# Tuning a minibinder against an AsnC-type protein

The target was an HTH AsnC-type domain-containing protein, and the sequence used may represent just one domain of it. Its binding site combined a helix with acidic and nonpolar side chains, a neighbouring strand and several loop residues.

Target sequence: MKPDLDEIDDKILALLMDNARLPVTSIAKSVGIARTTVIARIAALEKRGVIAGYGLKLNQKMVQPAVRAYVGLSVEARYAAGLIKYLQQLPETETLCAVSGAIDYMLTLRCSNTETLDKLLDQIGALDGVRQTSTSIILSKRIDRGAL

The starting minibinder, 93 residues long: SPNAEGYHLLEIIALAIRQGSKEMARQPVERIDERWGRAQRNQIEQAMRAARRLMQHPDPDIRREARELMRQAQRAMRELERLMREAERVRRQ

In silico complex, binder last:
């Protein structure tokens, strides 16, 4: 049902992943199909939610740098649902992953400044059910390919 | 600019040291083990390396603040060593 993509859809997605502003005429030529078919295929991929949206890659040198941290969380099981709801509501939450190993979750935070991050880390560490946090403040990104 | 980047990194290093100290203060003695200690040591050492690079910065104000951060990181390292010794002492009792 959900993975109902054919070779044409895959090719269109690959082109758009490389350049989301690629003209429809260029996509059609590359894939070997009519422009109207490309338009219909993209619209269907958007309607089905295969294309969840579009985003920007920003030049970090041209914008104010964010402050980021990885936070490993050890959490009592009965409090986990409440913690996840709390973190979901924070715009600073980039990701929250359940992980294998000594910690239960890996949280990635992105804040506009160090004061905000400091306060948020204190708040998270004080939440009911959070037994332990292991925080790593990102000093720099040495390699950054972005997310898919 | 190099000065803006330097001040930004000073703030990040200060935050990393402060948060690391808070985590050490909250750690129950029964959770202080070699793996935890190694992780804390690595974080403090990374902060010290970053501060050391800024001690070579052309701006003397940034160099001065970097030296203060180095002293703070050194204090954090001594506290970690104290906690590790205390945890070992408790285990032997």
């Amino acid at each position: 049902m959900k993975p109902d993509l054919d070779e044409i859809d895959d090719k269109i997605l690959a082109l758009l992943m490389d350049n989301a502003r690629l003209p429809v005429t260029s996509i059609a030529k590359s894939v070997g199909i009519a422009r109207t078919t490309v338009i219909a295929r993209i619209a269907a991929l958007e309607k089905r939610g295969v294309i969840a949206g579009y985003g920007l890659k920003l030049n970090q040198k041209m914008v104010q740098p964010a402050v980021r941290a990885y936070v490993g969380l050890s959490v009592e099981a009965r409090y986990a649902a409440g913690l996840i709801k709390y973190l979901q509501q924070l715009p600073e939450t980039e990701t929250l992953c359940a992980v294998s190993g000594a910690i239960d979750y890996m949280l990635t935070l992105r804040c506009s400044n160090t004061e905000t991050l400091d306060k948020l880390l204190d708040q998270i560490g004080a939440l009911d059910g959070v037994r332990q946090t292991s925080t790593s403040i990102i000093l720099s990104k040495r390699i950054d390919r972005g997310a898919l | 600019s190099p000065n803006a980047e330097g001040y930004h990194l000073l703030e990040i290093i200060a935050l990393a040291i402060r948060q690391g100290s808070k985590e050490m203060a909250r750690q129950p003695v029964e959770r202080i083990d070699e793996r935890w200690g190694r992780a804390q040591r690595n974080q403090i050492e990374q902060a010290m390396r970053a501060a050391r690079r800024l001690m070579q910065h052309p701006d003397p104000d940034i160099r001065r603040e970097a030296r203060e951060l180095m002293r703070q990181a050194q204090r954090a390292m001594r506290e970690l060593e104290r906690l590790m010794r205390e945890a070992e002492r408790v285990r032997r009792q």

The binder's first helix lay against the target helix around Asp118 and Asp122 and reached the strand from Arg131 to Ile137, which its second helix also touched. All structures and binding changes here were computed, not measured. Each variant was built on the best design so far and compared with it.

## 1. p.Arg53Glu

Arg53, in the binder's second helix, sat close to another positive charge, the target's Arg142. The p.Arg53Glu change was predicted to be neutral for binding.

Glu53 formed a salt bridge with Arg142, but the more attractive pairing brought no evident benefit, perhaps because water screens these charges. The starting design stayed in place.

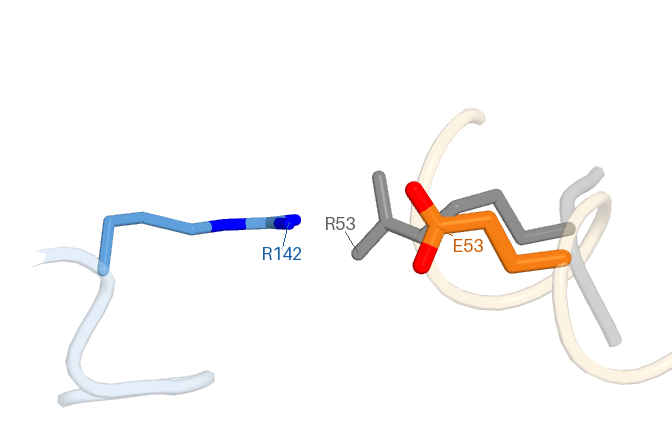
The p.Arg53Glu mutation beside target Arg142, with the old side chain in gray, the new one in orange and the target in blue. Throughout, dashed lines are the polar contacts of just the one model drawn; the description keeps to bonds found in a majority of the models.

## 2. p.Glu23Ile and p.Ala50Met

Glu23, in the first helix, rested against the target's Ser134 and Thr135 and hydrogen-bonded to Thr135's side chain and backbone. Ala50, in the second, only grazed target Leu139. With p.Glu23Ile and p.Ala50Met in place, the binder was expected to bind worse.

Met50 settled against Leu139, but Ile23 merely brushed target Thr133, and the binder's Ala16, Arg26 and Gln43 each lost a contact. The missing hydrogen bonds to the strand were a likely cause, although the two mutations were not separated. Neither was kept.

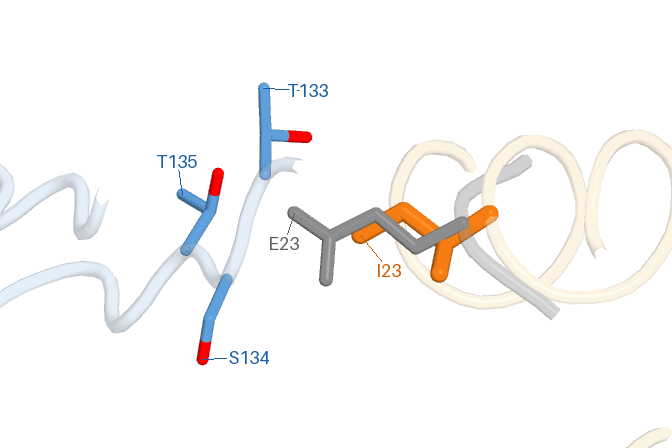
The p.Glu23Ile mutation with target Thr133, Ser134 and Thr135.

## 3. p.Gln27Met

Gln27, in the loop after the binder's first helix, hydrogen-bonded to the target's Gln132. When p.Gln27Met was introduced, the modelled complex was about as tight as before.

Methionine leaned against Gln132 instead, suggesting that the hydrogen bond was replaceable. Gln27 stayed.

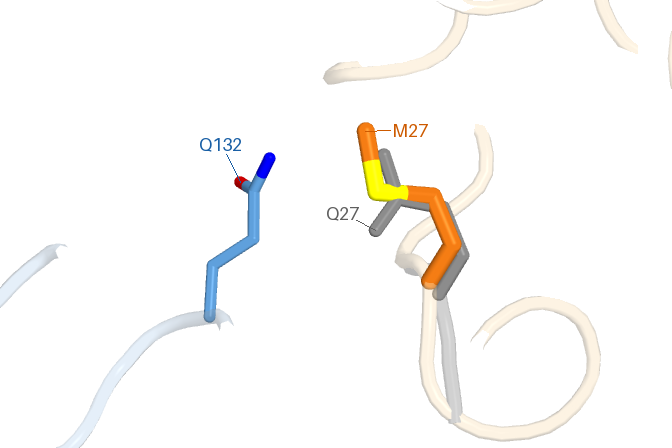
The p.Gln27Met mutation beside target Gln132.

## 4. p.Gln19His

Gln19, in the first helix, hydrogen-bonded to the target's Asp118 and Asp122 and touched Leu121. Predicted affinity following p.Gln19His turned out essentially unchanged.

His19 kept the Leu121 contact but traded the aspartates for a hydrogen bond to target Thr135, while binder Arg26 lost its bond to target Thr133. Gains and losses may have cancelled, and the mutation was set aside.

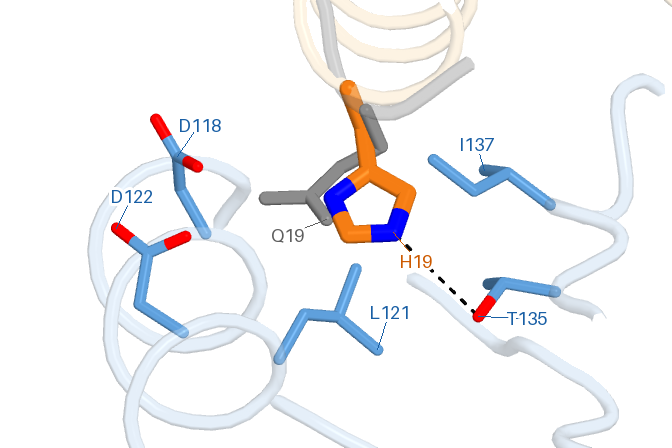
The p.Gln19His mutation among target Asp118, Leu121, Asp122 and Thr135.

## 5. p.Gln43Asn

From the second helix, Gln43 hydrogen-bonded to the target's Ser136 and the backbone of Thr135. Bearing p.Gln43Asn, the binder was predicted to bind more strongly.

Asn43 made the same bonds with a side chain one carbon shorter. The binder's Glu23, Arg26 and Gln27 also gained packing against target Thr133, Gly125 and Gln132, respectively. The shorter amide may have let the binder sit closer, or sacrificed less flexibility on binding. This became the best design so far.

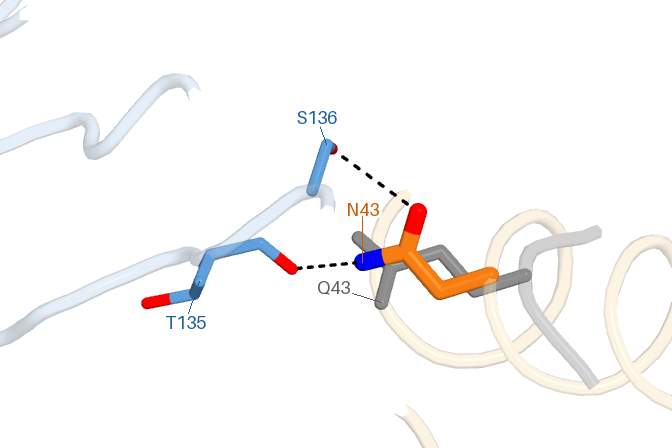
The p.Gln43Asn mutation with target Thr135 and Ser136.

## 6. p.Asn43Leu

The p.Asn43Leu mutation replaced the binder's new amide, bonded to target Thr135 and Ser136, with a similarly sized nonpolar group. The change hurt predicted binding.

Leu43 hardly reached either residue, and the binder's Ala16, Arg26 and Arg35 lost packing contacts. Leucine's side chain cannot form hydrogen bonds, so polarity probably mattered here as well as size. Asn43 was retained.

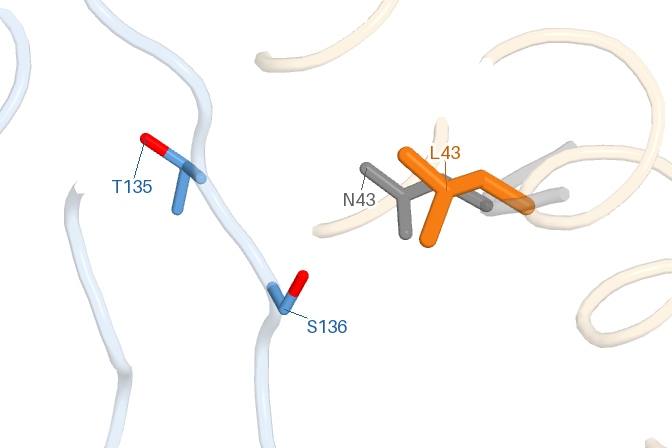
The p.Asn43Leu mutation with target Thr135 and Ser136.

## 7. p.Arg26Met and p.Asn43Met

Arg26, at the end of the first helix, touched target Gly125 and hydrogen-bonded to Thr133, while binder Asn43 held Thr135 and Ser136. With p.Arg26Met and p.Asn43Met in place, the binder was expected to bind far worse.

Neither methionine found a lasting contact, and binder Gln19 lost hydrogen bonds to the target helix. A new bond from binder Arg31 to target Gln132 apparently could not compensate. This variant alone could not apportion the damage, and both mutations were dropped.

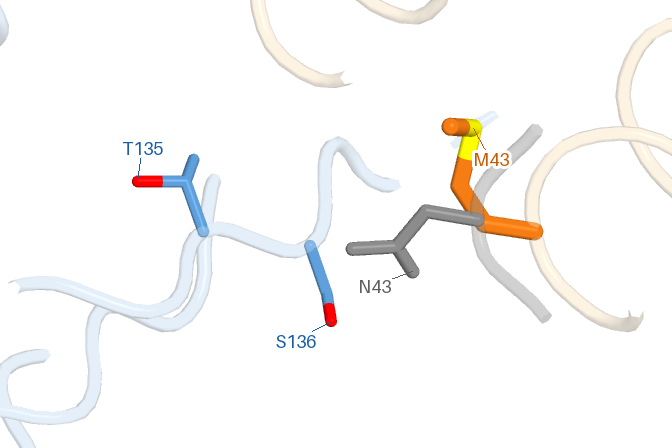
The p.Asn43Met mutation with target Thr135 and Ser136.

## 8. p.Gln19Arg and p.Arg35Trp

The binder's Gln19 offered a neutral amide to target Asp118 and Asp122, and Arg35, in the second helix, touched target Ala102. When p.Gln19Arg and p.Arg35Trp were introduced, the modelled complex was tighter.

Arg19 formed salt bridges with both aspartates and still lay against Leu121. Trp35 spread across the target's Ala102, Ile103 and Ser134. Complementary charge and a broad aromatic surface were both plausible contributors, but neither was tested alone. The pair joined Asn43 in the best design so far.

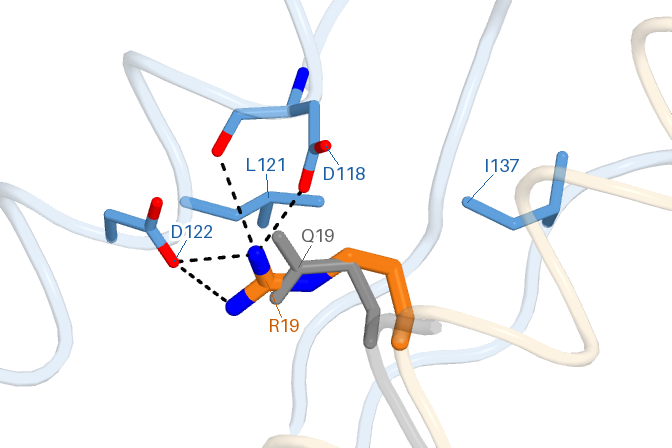
The p.Gln19Arg mutation among target Asp118, Leu121, Asp122 and Ile137.

## 9. p.Arg26Asn

In this design, binder Arg26 formed a salt bridge with target Asp122 and hydrogen-bonded to the backbone of Gly125. Computed affinity following p.Arg26Asn came out about the same.

Asn26 had no consistent partner on the target. The arginine may have been dispensable because the binder's Arg19 and Lys22 already engaged Asp122. The mutation was not carried forward.

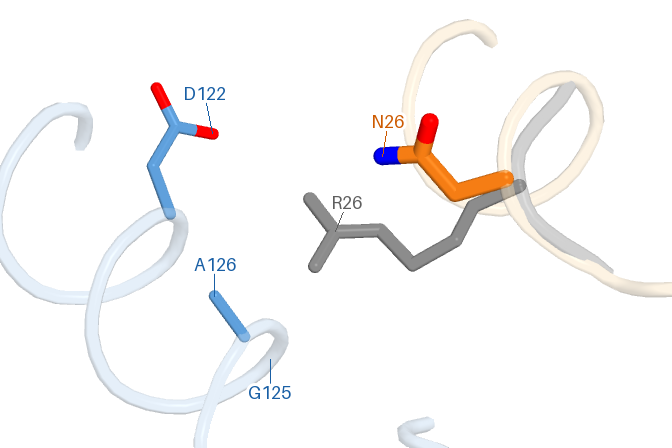
The p.Arg26Asn mutation near target Asp122, Gly125 and Ala126.

## 10. p.Ile13Arg

Ile13, in the first helix, made only glancing contact with target Leu139. Bearing p.Ile13Arg, the binder was predicted to bind far less strongly.

Arg13 lay against Leu139, but binder Leu9 lost its contact there, and the binder's loop rearranged its contacts with target Gln132. These shifts did not readily explain so large a drop. A charge may have been unwelcome near this nonpolar patch, or isoleucine may have supported the binder's own fold. Ile13 stayed.

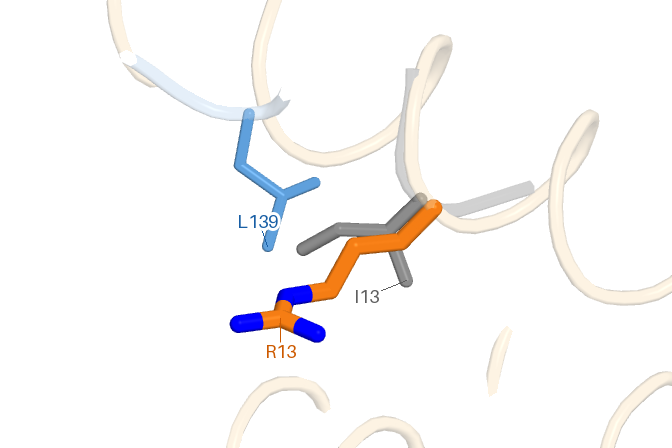
The p.Ile13Arg mutation beside target Leu139.

## 11. p.Ile12Leu

Ile12, also in the first helix, rested on target Leu139. The p.Ile12Leu change helped predicted binding.

Leu12 reached the target's Val67 and Ile137 as well as Leu139. Leucine branches farther from the backbone than isoleucine, which probably let the same volume fit this hydrophobic patch better. The variant became the best design so far.

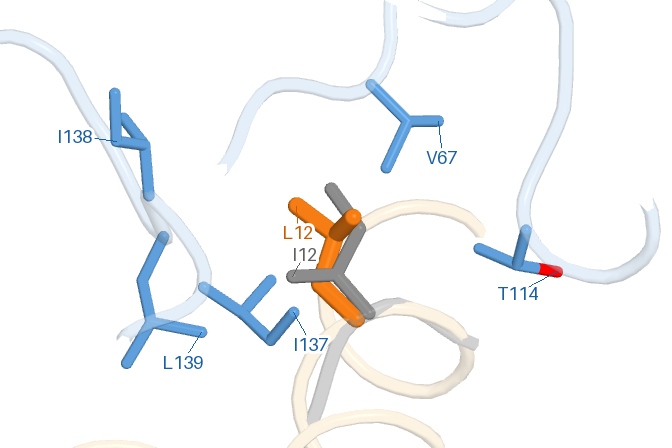
The p.Ile12Leu mutation among target Val67, Thr114, Ile137, Ile138 and Leu139.

## 12. p.Asn43Phe

Binder Asn43 still hydrogen-bonded to the target's Thr135 backbone and to Ser136. With p.Asn43Phe in place, the binder was expected to bind worse.

Phe43 made no stable contact, and binder Glu11 lost its hold on target Thr114. As with leucine and methionine, a nonpolar side chain seemed a poor match for the strand's polar groups. Asn43 was kept.

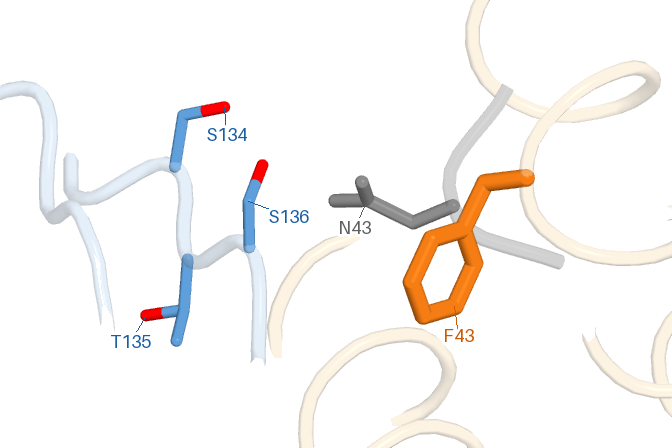
The p.Asn43Phe mutation with target Ser134, Thr135 and Ser136.

## 13. p.Glu23Arg

Binder Glu23 lay along target Thr133, Ser134 and Thr135, hydrogen-bonding to both threonines. When p.Glu23Arg was introduced, the modelled complex was much weaker.

Arg23 only skimmed the threonines, and the binder's Glu11 and Gln27 lost contacts too. Glutamate can accept hydrogen bonds from hydroxyl and backbone NH groups, a role that neither arginine nor the earlier isoleucine could fill, which likely explained the loss. Glu23 remained.

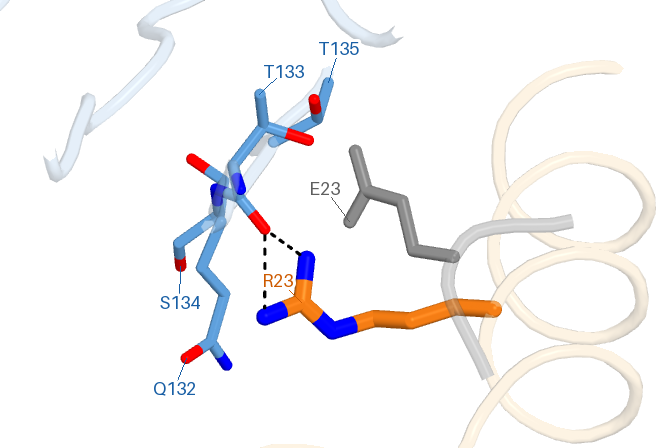
The p.Glu23Arg mutation along target Gln132, Thr133, Ser134 and Thr135.

## 14. p.Arg53Glu

Binder Arg53 still sat near target Arg142 when p.Arg53Glu was tried on the updated design. The change was neutral for predicted binding.

This time Glu53 formed no persistent contact, suggesting that the position lay at the margin of the interface. The mutation was not adopted.

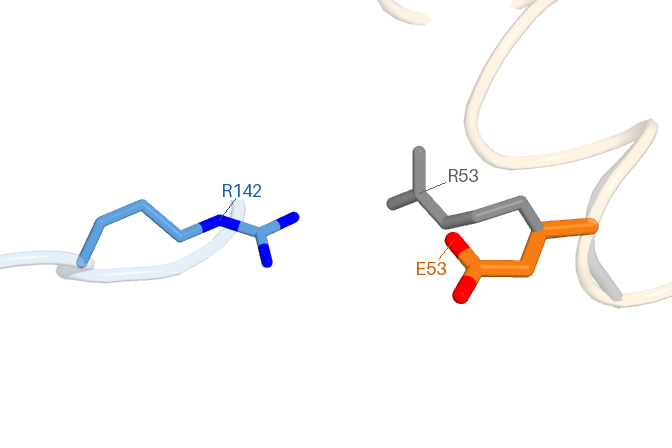
The p.Arg53Glu mutation near target Arg142.

## 15. p.Gln27Met

By now, binder Gln27 rested against target Gln132 without a hydrogen bond. With p.Gln27Met in place, the binder was expected to bind about equally well.

Met27 made the same contact, so either side chain appeared adequate. The best design so far was unchanged.

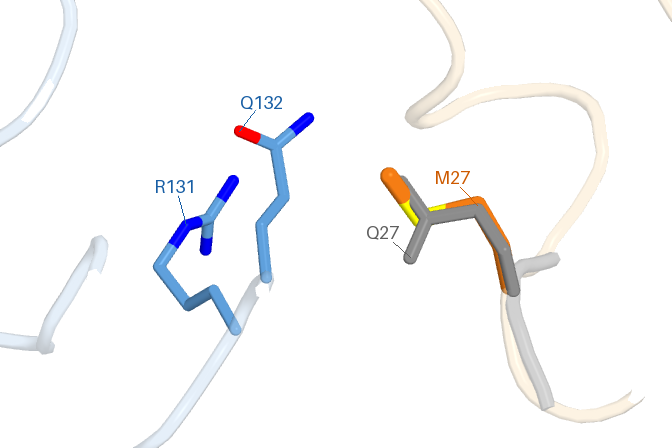
The p.Gln27Met mutation beside target Arg131 and Gln132.

## The best design and what this target wants

The overall best was variant 11, which carried p.Ile12Leu, p.Gln19Arg, p.Arg35Trp and p.Gln43Asn. It was predicted to bind far better than the starting design, and its interface was modelled with confidence.

Final sequence: SPNAEGYHLLELIALAIRRGSKEMARQPVERIDEWWGRAQRNNIEQAMRAARRLMQHPDPDIRREARELMRQAQRAMRELERLMREAERVRRQ

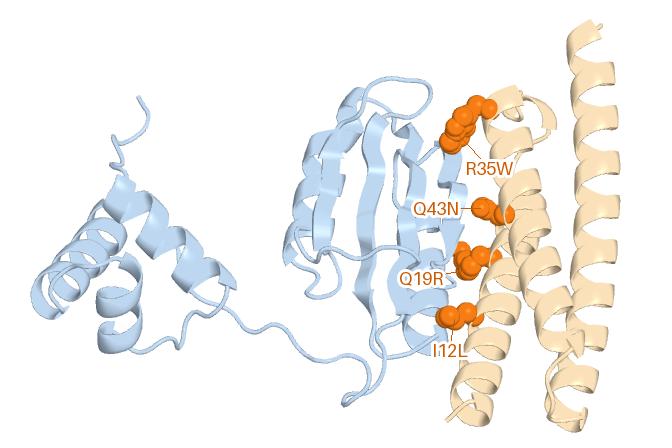
The final complex, with the target in pale blue, the binder in pale orange and the side chains that differ from the start as orange spheres.

Along the target strand from Thr133 to Ser136, the predictions favored well-placed hydrogen-bonding groups: glutamate at binder position 23 and the short amide of asparagine at 43. On the hydrophobic patch of Val67, Ile137 and Leu139, they favored leucine at binder position 12, flanked by Leu9, Leu15 and Ala16. The target's Asp118 and Asp122 were met by positive charge from the binder's Arg18, Arg19 and Lys22, while Trp35 covered target Ala102 and Ile103. Arg19 and Trp35 were supported only as a pair.

Binder positions 26, 27 and 53 tolerated the single mutations tried, with no predicted gain. The predictions argued against nonpolar side chains at 43, arginine at 13 and giving up the hydrogen-bond acceptor at 23.